Client: The target is an anti-anti-sigma factor from Catenuloplanes.

Target sequence: MPADARAEFVMDLVSRLPEPERTLVTLRRSGVGEAEIAARLGLTPEQASQSLTRAFAWLRRAMLAETVPDWSGAWGLRIGTEFTAPAEVRLTVTGEIDRDNAAELGECVLAALGAELRPAVLTLDLAGVPLLDVAAARVLRAASEAAASRGTRIELVRMSPAVRAALRVCGLDPLVRD

Starting minibinder: MDEDKEYDMDNEEDEEKANYFIAKGFLKEFEKEFKKLSPEKKEQIIKALKFMLENHEFEGSEAYKELYEKLK

Folding the sequences together gives this model.
Amino acid sequence: MPADARAEFVMDLVSRLPEPERTLVTLRRSGVGEAEIAARLGLTPEQASQSLTRAFAWLRRAMLAETVPDWSGAWGLRIGTEFTAPAEVRLTVTGEIDRDNAAELGECVLAALGAELRPAVLTLDLAGVPLLDVAAARVLRAASEAAASRGTRIELVRMSPAVRAALRVCGLDPLVRD
Amino acid sequence: MDEDKEYDMDNEEDEEKANYFIAKGFLKEFEKEFKKLSPEKKEQIIKALKFMLENHEFEGSEAYKELYEKLK
Repeated sequence: MPADARAEFVMDLVSRLPEPERTLVTLRRSGVGEAEIAARLGLTPEQASQSLTRAFAWLRRAMLAETVPDWSGAWGLRIGTEFTAPAEVRLTVTGEIDRDNAAELGECVLAALGAELRPAVLTLDLAGVPLLDVAAARVLRAASEAAASRGTRIELVRMSPAVRAALRVCGLDPLVRD
Repeated sequence: MDEDKEYDMDNEEDEEKANYFIAKGFLKEFEKEFKKLSPEKKEQIIKALKFMLENHEFEGSEAYKELYEKLK
């Protein structure tokens, strides 16, 4: 009996990838090296490497979403902006923050800092963030520095114990507000 | 309790160690939920984890590899 039909959970996840990521992963699974994959698809080696990295990050998040209840990371990063008072802005962040999407967070912070009514406080609500890594922490550090140069205080609120621990080991405890 | 070490995000070795620590902390919750899964679902997840580790290196992957070896 072909065990592949019943054991193909990972192939179901792969089938959900957009092109060219789906083809790249399929070839990688078949043992094709990155250089050959790039050549076949008309990509530079860097483009192929970047696409494979995104695809496997997505697959990892999808696997986690199937295991951990209420995991929101499979859908990627989502950021909502609320102007809560004359000098206050709140960014509500949902999803994992990692090197593939941390730039988006940085852009949203910079946009909030450039608002016409320049906020005194910019609050990042992290209740929807199950995980952030060092790349995310770098973006937050850079954002805090940019905010300080404009007279804005960044505050991080409502994080899980795991996210709080990540912030602490990356030196961002000073931004945390309970 | 001992305080966790603060890592230098601009140092490549420290970045790797920090991502390992972060992944380990997260994977405690993953393992807790994994244990509640049916035997069939556990096998599916283990195969998916193996697939990813065999085909790509990612931030914190050493922590995931350790988990895979524990659960396989």

All structures and outcomes here are computed, not measured, so real binding may differ.

What does M9Y/E59D do to the binder?

Consultant: It is predicted to be neutral, so the starting design remains the incumbent. In the binder's loop, tyrosine keeps methionine's contacts with target V134, R138 and R141 but gives up A137 and C170. The shorter acid at 59 still pairs with target R99, though close to the like-charged D133.

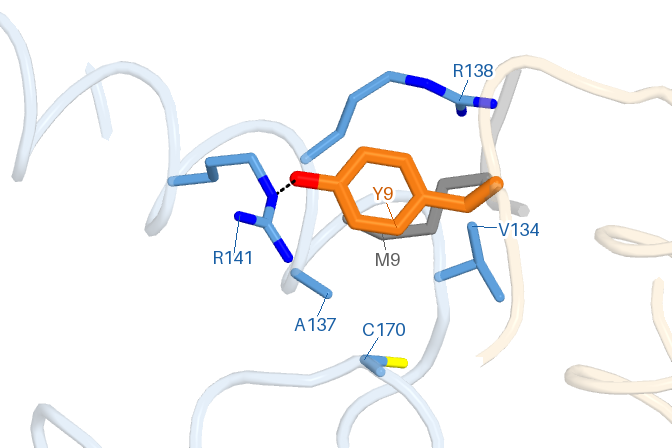
M9Y, with the old side chain in gray, the new in orange, and target V134, A137, R138, R141 and C170 in blue. In every panel, a dashed line is a polar contact in that particular model; the discussion ignores those that don't recur across predictions.

Client: What about F51L, in helix 2?

Consultant: This mutant ranks about the same and is not kept. Phenylalanine lies against target V10, V25, R29 and F56, whereas leucine reaches only R29 and F56. A smaller hydrophobic side chain apparently suffices.

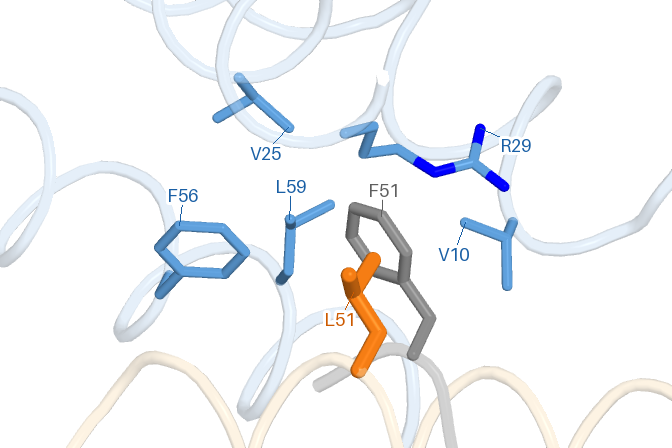
F51L with target V10, V25, R29, F56 and L59.

Client: And L37H, in the loop after helix 1?

Consultant: That is a predicted gain, and it becomes the incumbent. Leucine only grazes target T67, while histidine hydrogen-bonds to its backbone. This polar anchor may outweigh what is lost elsewhere, including the salt bridge from binder K41 to target E66.

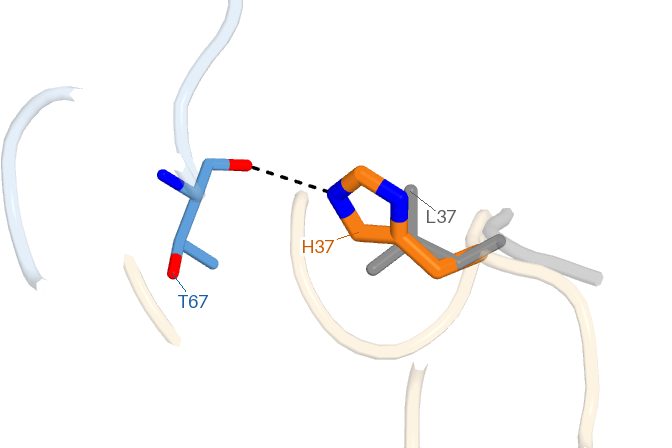
L37H beside target T67.

Client: With H37 in place, how does M9Y/F51D fare?

Consultant: It ranks far worse. Y9 retains most of methionine's contacts. D51 forms a salt bridge with target R29, but abandons V25, F56 and L59 and sits near the acidic E8. Since M9Y was tolerated in another pair, charge in this largely hydrophobic patch is the likelier cause, though neither replacement is tested alone.

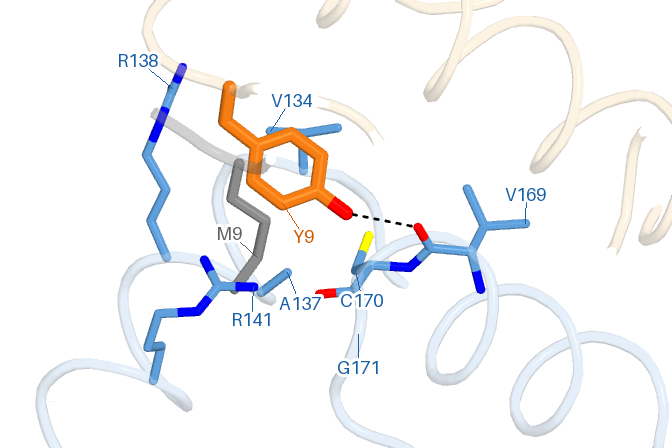
M9Y amid target V134, R138, R141 and C170.

Client: What happens with E33N, in helix 1?

Consultant: Predicted affinity is lower than the incumbent's. Asparagine touches target V68 and P69 just as glutamate does, so the local contacts do not explain the drop.

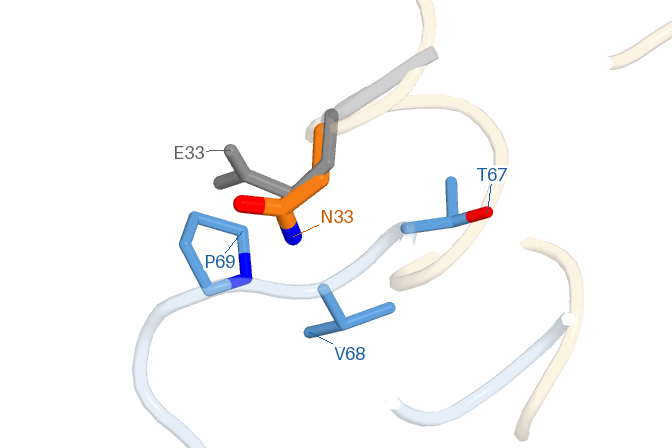
E33N with target T67, V68 and P69.

Client: How about A18Y/E29F, in the same helix?

Consultant: The pair is predicted to be deleterious. Where alanine hardly reaches target V134, tyrosine covers V134, V169 and C170, and position 29 trades target W71 for V68. Binder E6 and Y7 also lose their hold on target G171 and V169. Bulk at 18 may displace that loop, but either replacement could be responsible for the outcome.

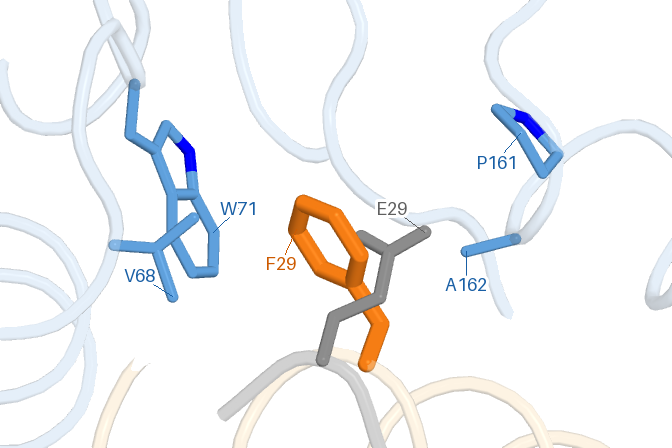
E29F with target V68, W71, P161 and A162.

Client: And A18K alone?

Consultant: The ranking is essentially unchanged, and the incumbent stays. Lysine reaches target V134 and V169, while binder E6 and Y7 lose the same contacts as before. New packing may offset that loss, which by itself seems insufficient to explain the previous mutant.

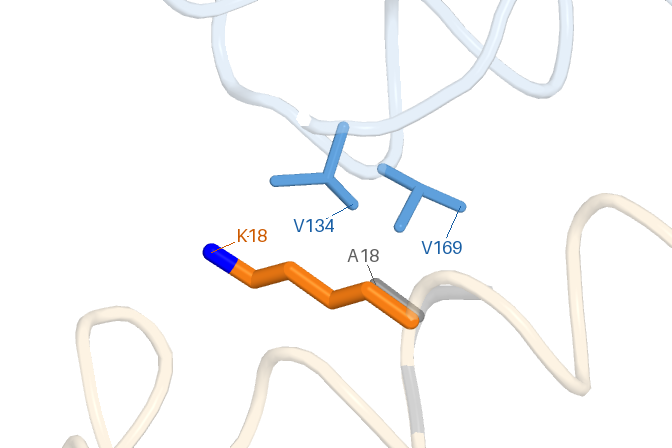
A18K beside target V134 and V169.

Client: What does G25N do?

Consultant: It is predicted to be neutral and is set aside. Glycine in helix 1 merely brushes target A162, and asparagine brushes A162 and A165, so neither appears to contribute much.

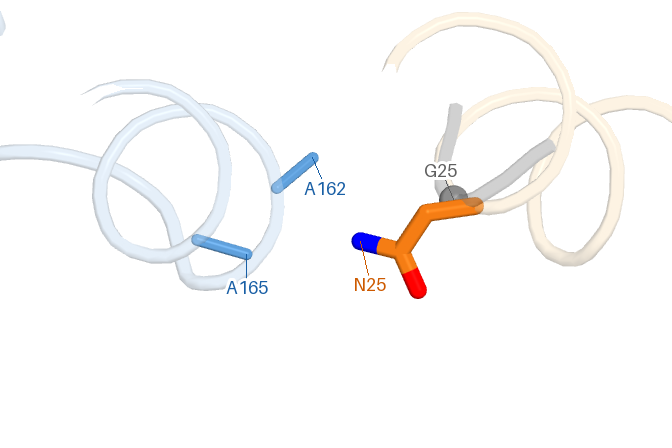
G25N near target A162 and A165.

Client: How does F26Y/E33K compare?

Consultant: It is predicted to destabilize the complex. F26, in helix 1, nestles against hydrophobic target L64, W71 and L131. Tyrosine keeps L131 but leaves the others for A162, V163 and a hydrogen bond to the L132 backbone. K33 exchanges target V68 and P69 for T67, and binder H37 loses its hydrogen bond. The two effects cannot be separated.

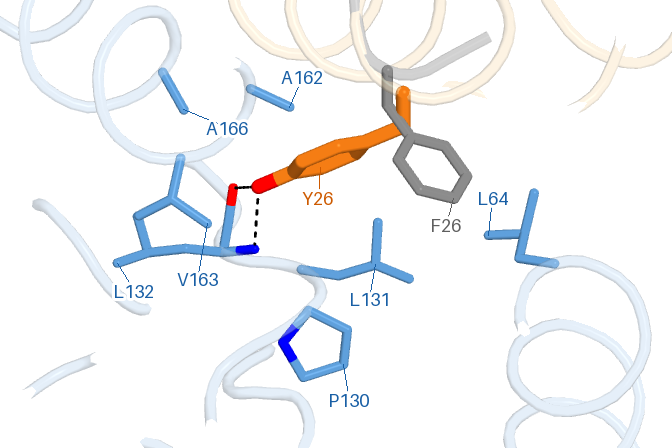
F26Y with target L64, L131, L132, A162 and V163.

Client: And K41N/L49K, in helix 2?

Consultant: That is a predicted loss. K41 rests on target F9 and L49 on target M63, but neither new side chain finds a lasting partner, and the binder shifts position. Shortening one and charging the other plausibly loosens this helix from its nonpolar seat.

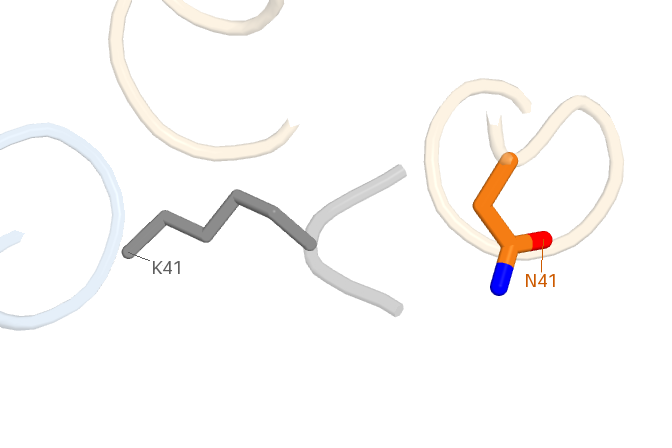
K41N, with the old binder overlaid on the new pose and no target residue near enough to draw.

Client: What about N19E/H56M?

Consultant: This mutant ranks worse. E19, in helix 1, preserves the hydrogen bond to the target V134 backbone but brings negative charge near D133. In the loop after helix 2, methionine retains target F56 while losing histidine's contact with A57 and hydrogen bond to R60. Repulsion, the missing bond or both could account for it.

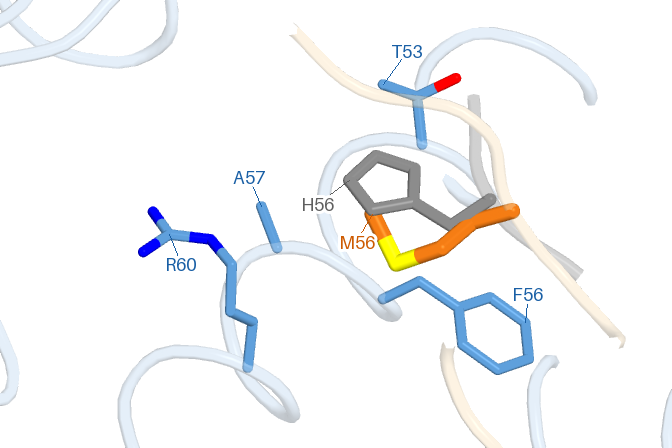
H56M with target T53, F56, A57 and R60.

Client: What is the effect of F30A?

Consultant: It is predicted to be deleterious. The ring spans target L64, T67 and V68 from helix 1, whereas alanine scarcely reaches V68. This single replacement suggests that the patch needs a substantial side chain to cover it.

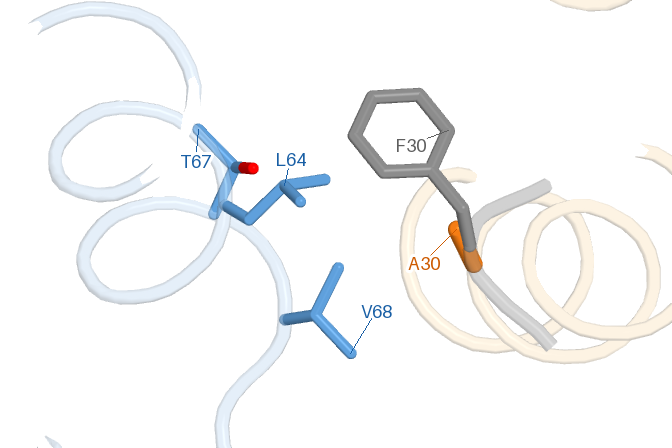
F30A facing target L64, T67 and V68.

Client: And E43W, in helix 2?

Consultant: Predicted affinity is about the same, so E43 stays. Glutamate only skims target R6, and tryptophan makes no persistent contact. A large ring presumably adds little without a surface to bury against.

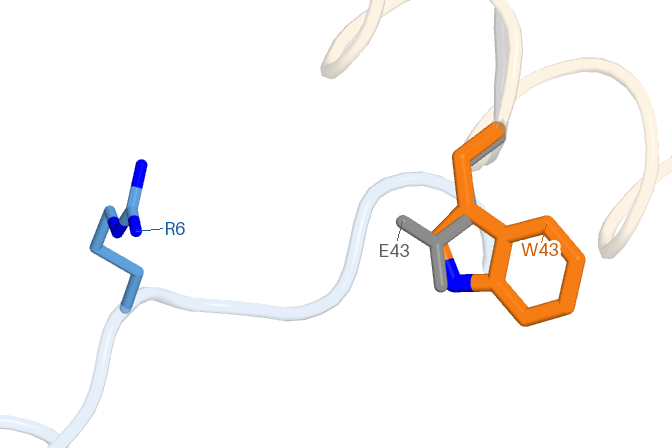
E43W with target R6.

Client: How does K47E/N55P do?

Consultant: It ranks below the incumbent. Position 47, previously unengaged, now touches target R6. P55 hydrogen-bonds to target R28 through its backbone but loses asparagine's contact with F56. Proline lacks an amide hydrogen and may distort the end of helix 2, although its effect is not isolated.

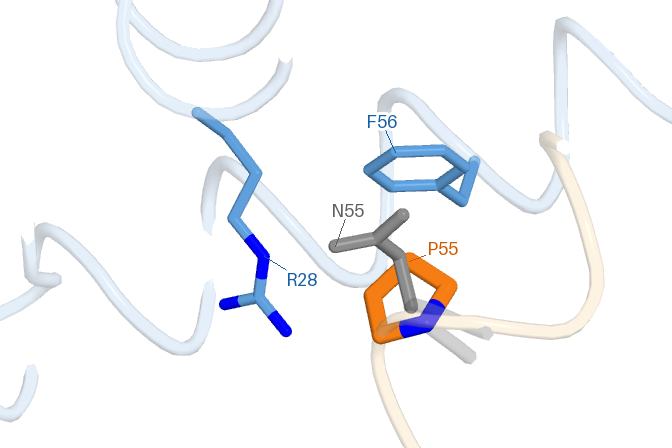
N55P beside target R28 and F56.

Client: What about I22Y, in helix 1?

Consultant: It is a predicted loss. Isoleucine sits against target D133, A166 and V169. Tyrosine keeps these, adds L132, V134 and C170, and hydrogen-bonds to the A166 backbone. Those contacts do not explain the result; perhaps the ring crowds the site, or burying its hydroxyl is costly.

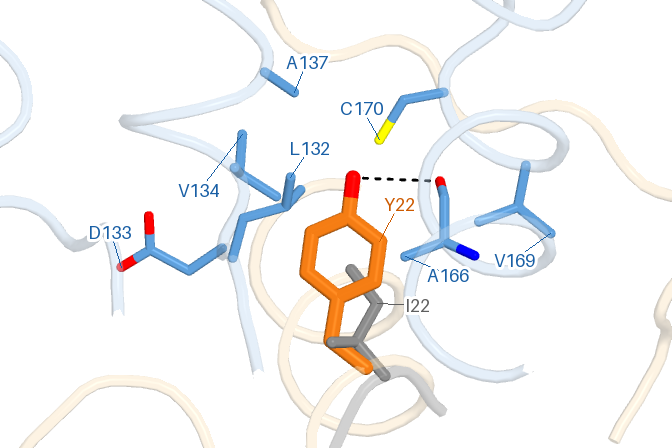
I22Y among target L132, D133, V134, A166, V169 and C170.

Client: And I22A/N55P?

Consultant: Predicted affinity is lower. Alanine holds only target A166, giving up D133 and V169, while proline this time contacts both target R28 and F56. Binder H37 also loses its hydrogen bond. An underfilled site at 22 is plausible, but proline may share the blame.

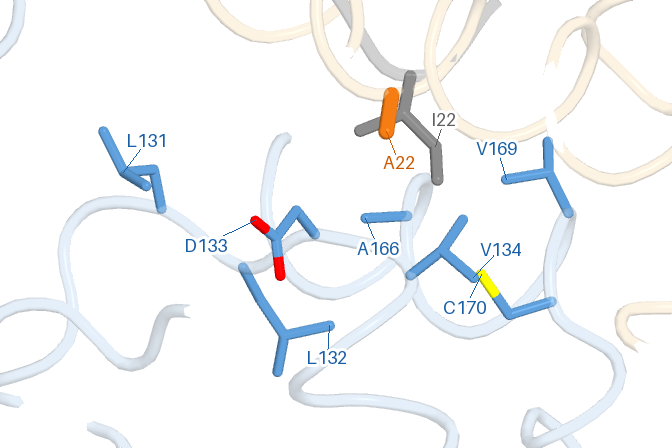
I22A with target D133, A166, V169 and their neighbours.

Client: What does E29I/M52V do?

Consultant: It is predicted to be beneficial and becomes the incumbent. Isoleucine in helix 1 lies against target W71, as glutamate does, but offers the ring a nonpolar partner. In helix 2, valine touches target L59 and R60, where the previous incumbent's methionine touches only R60. Better hydrophobic matching is a reasonable inference, with credit going to the pair.

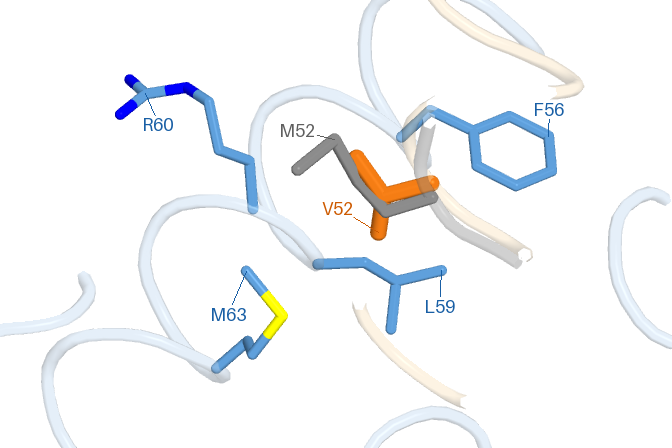
M52V with target F56, L59, R60 and M63.

Client: On that background, how does Y7R/L27I fare?

Consultant: It is predicted to destabilize the complex. Y7 rests on target V169, and their backbones share a hydrogen bond. Arginine keeps neither interaction, and neighbouring binder E6 and M9 lose contacts too. Loosening of this loop may be the cause. Position 27 has no consistent target partner either way, though it could affect the binder's fold.

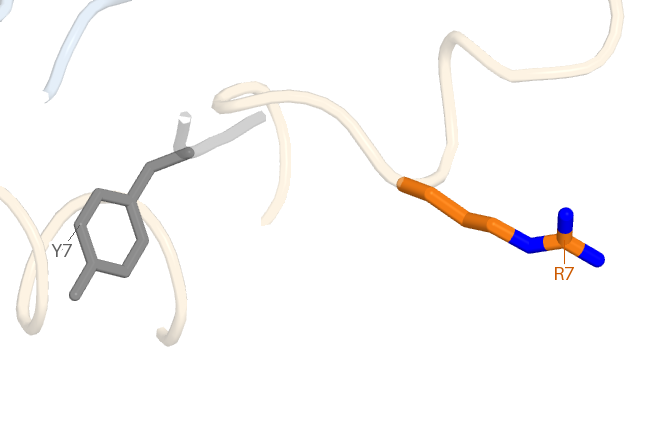
Y7R, with the old binder overlaid on the new pose and no target residue within drawing range.

Client: Which design is best overall?

Consultant: The one carrying E29I/L37H/M52V. It ranks far better than the start, and its interface is predicted with confidence.

Its sequence is: MDEDKEYDMDNEEDEEKANYFIAKGFLKIFEKEFKKHSPEKKEQIIKALKFVLENHEFEGSEAYKELYEKLK

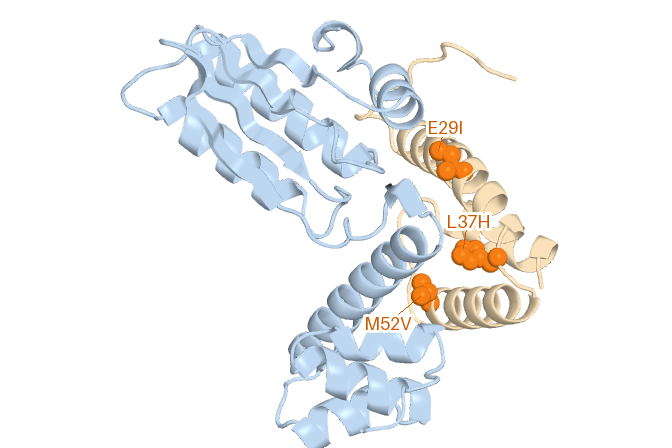
The final complex, with the target in pale blue, the binder in pale orange and the side chains that differ from the start as orange spheres.

Client: So what does this target want from a binder?

Consultant: The predictions favor well-fitted hydrophobic faces on helices 1 and 2. In helix 1, that means medium-sized I22 against target A166 and V169, aromatic F26 against target W71 and L131, and bulky F30 over target L64, T67 and V68. In helix 2, nonpolar I45, A48 and L49 cover the target's F9 and M63 patch, while position 51 accepts phenylalanine or leucine by target F56. The branched I29 and V52 are favored together.

Around that core, the favored design has polar anchors: binder H37, N19 and Y7 bond to the target backbone at T67, V134 and V169, respectively. Binder acids meet target R99, R138, R141 and R168, and glutamate is preferred to asparagine at 33.

The predictions argue against tyrosine at 22 and alanine at 30. Less certainly, since these come from paired replacements, they discourage charge at 49 or 51, alanine at 22, proline at 55 and arginine at 7. Enlarging peripheral positions 25 and 43 brings no predicted benefit, and extra contacts alone do not ensure higher predicted affinity.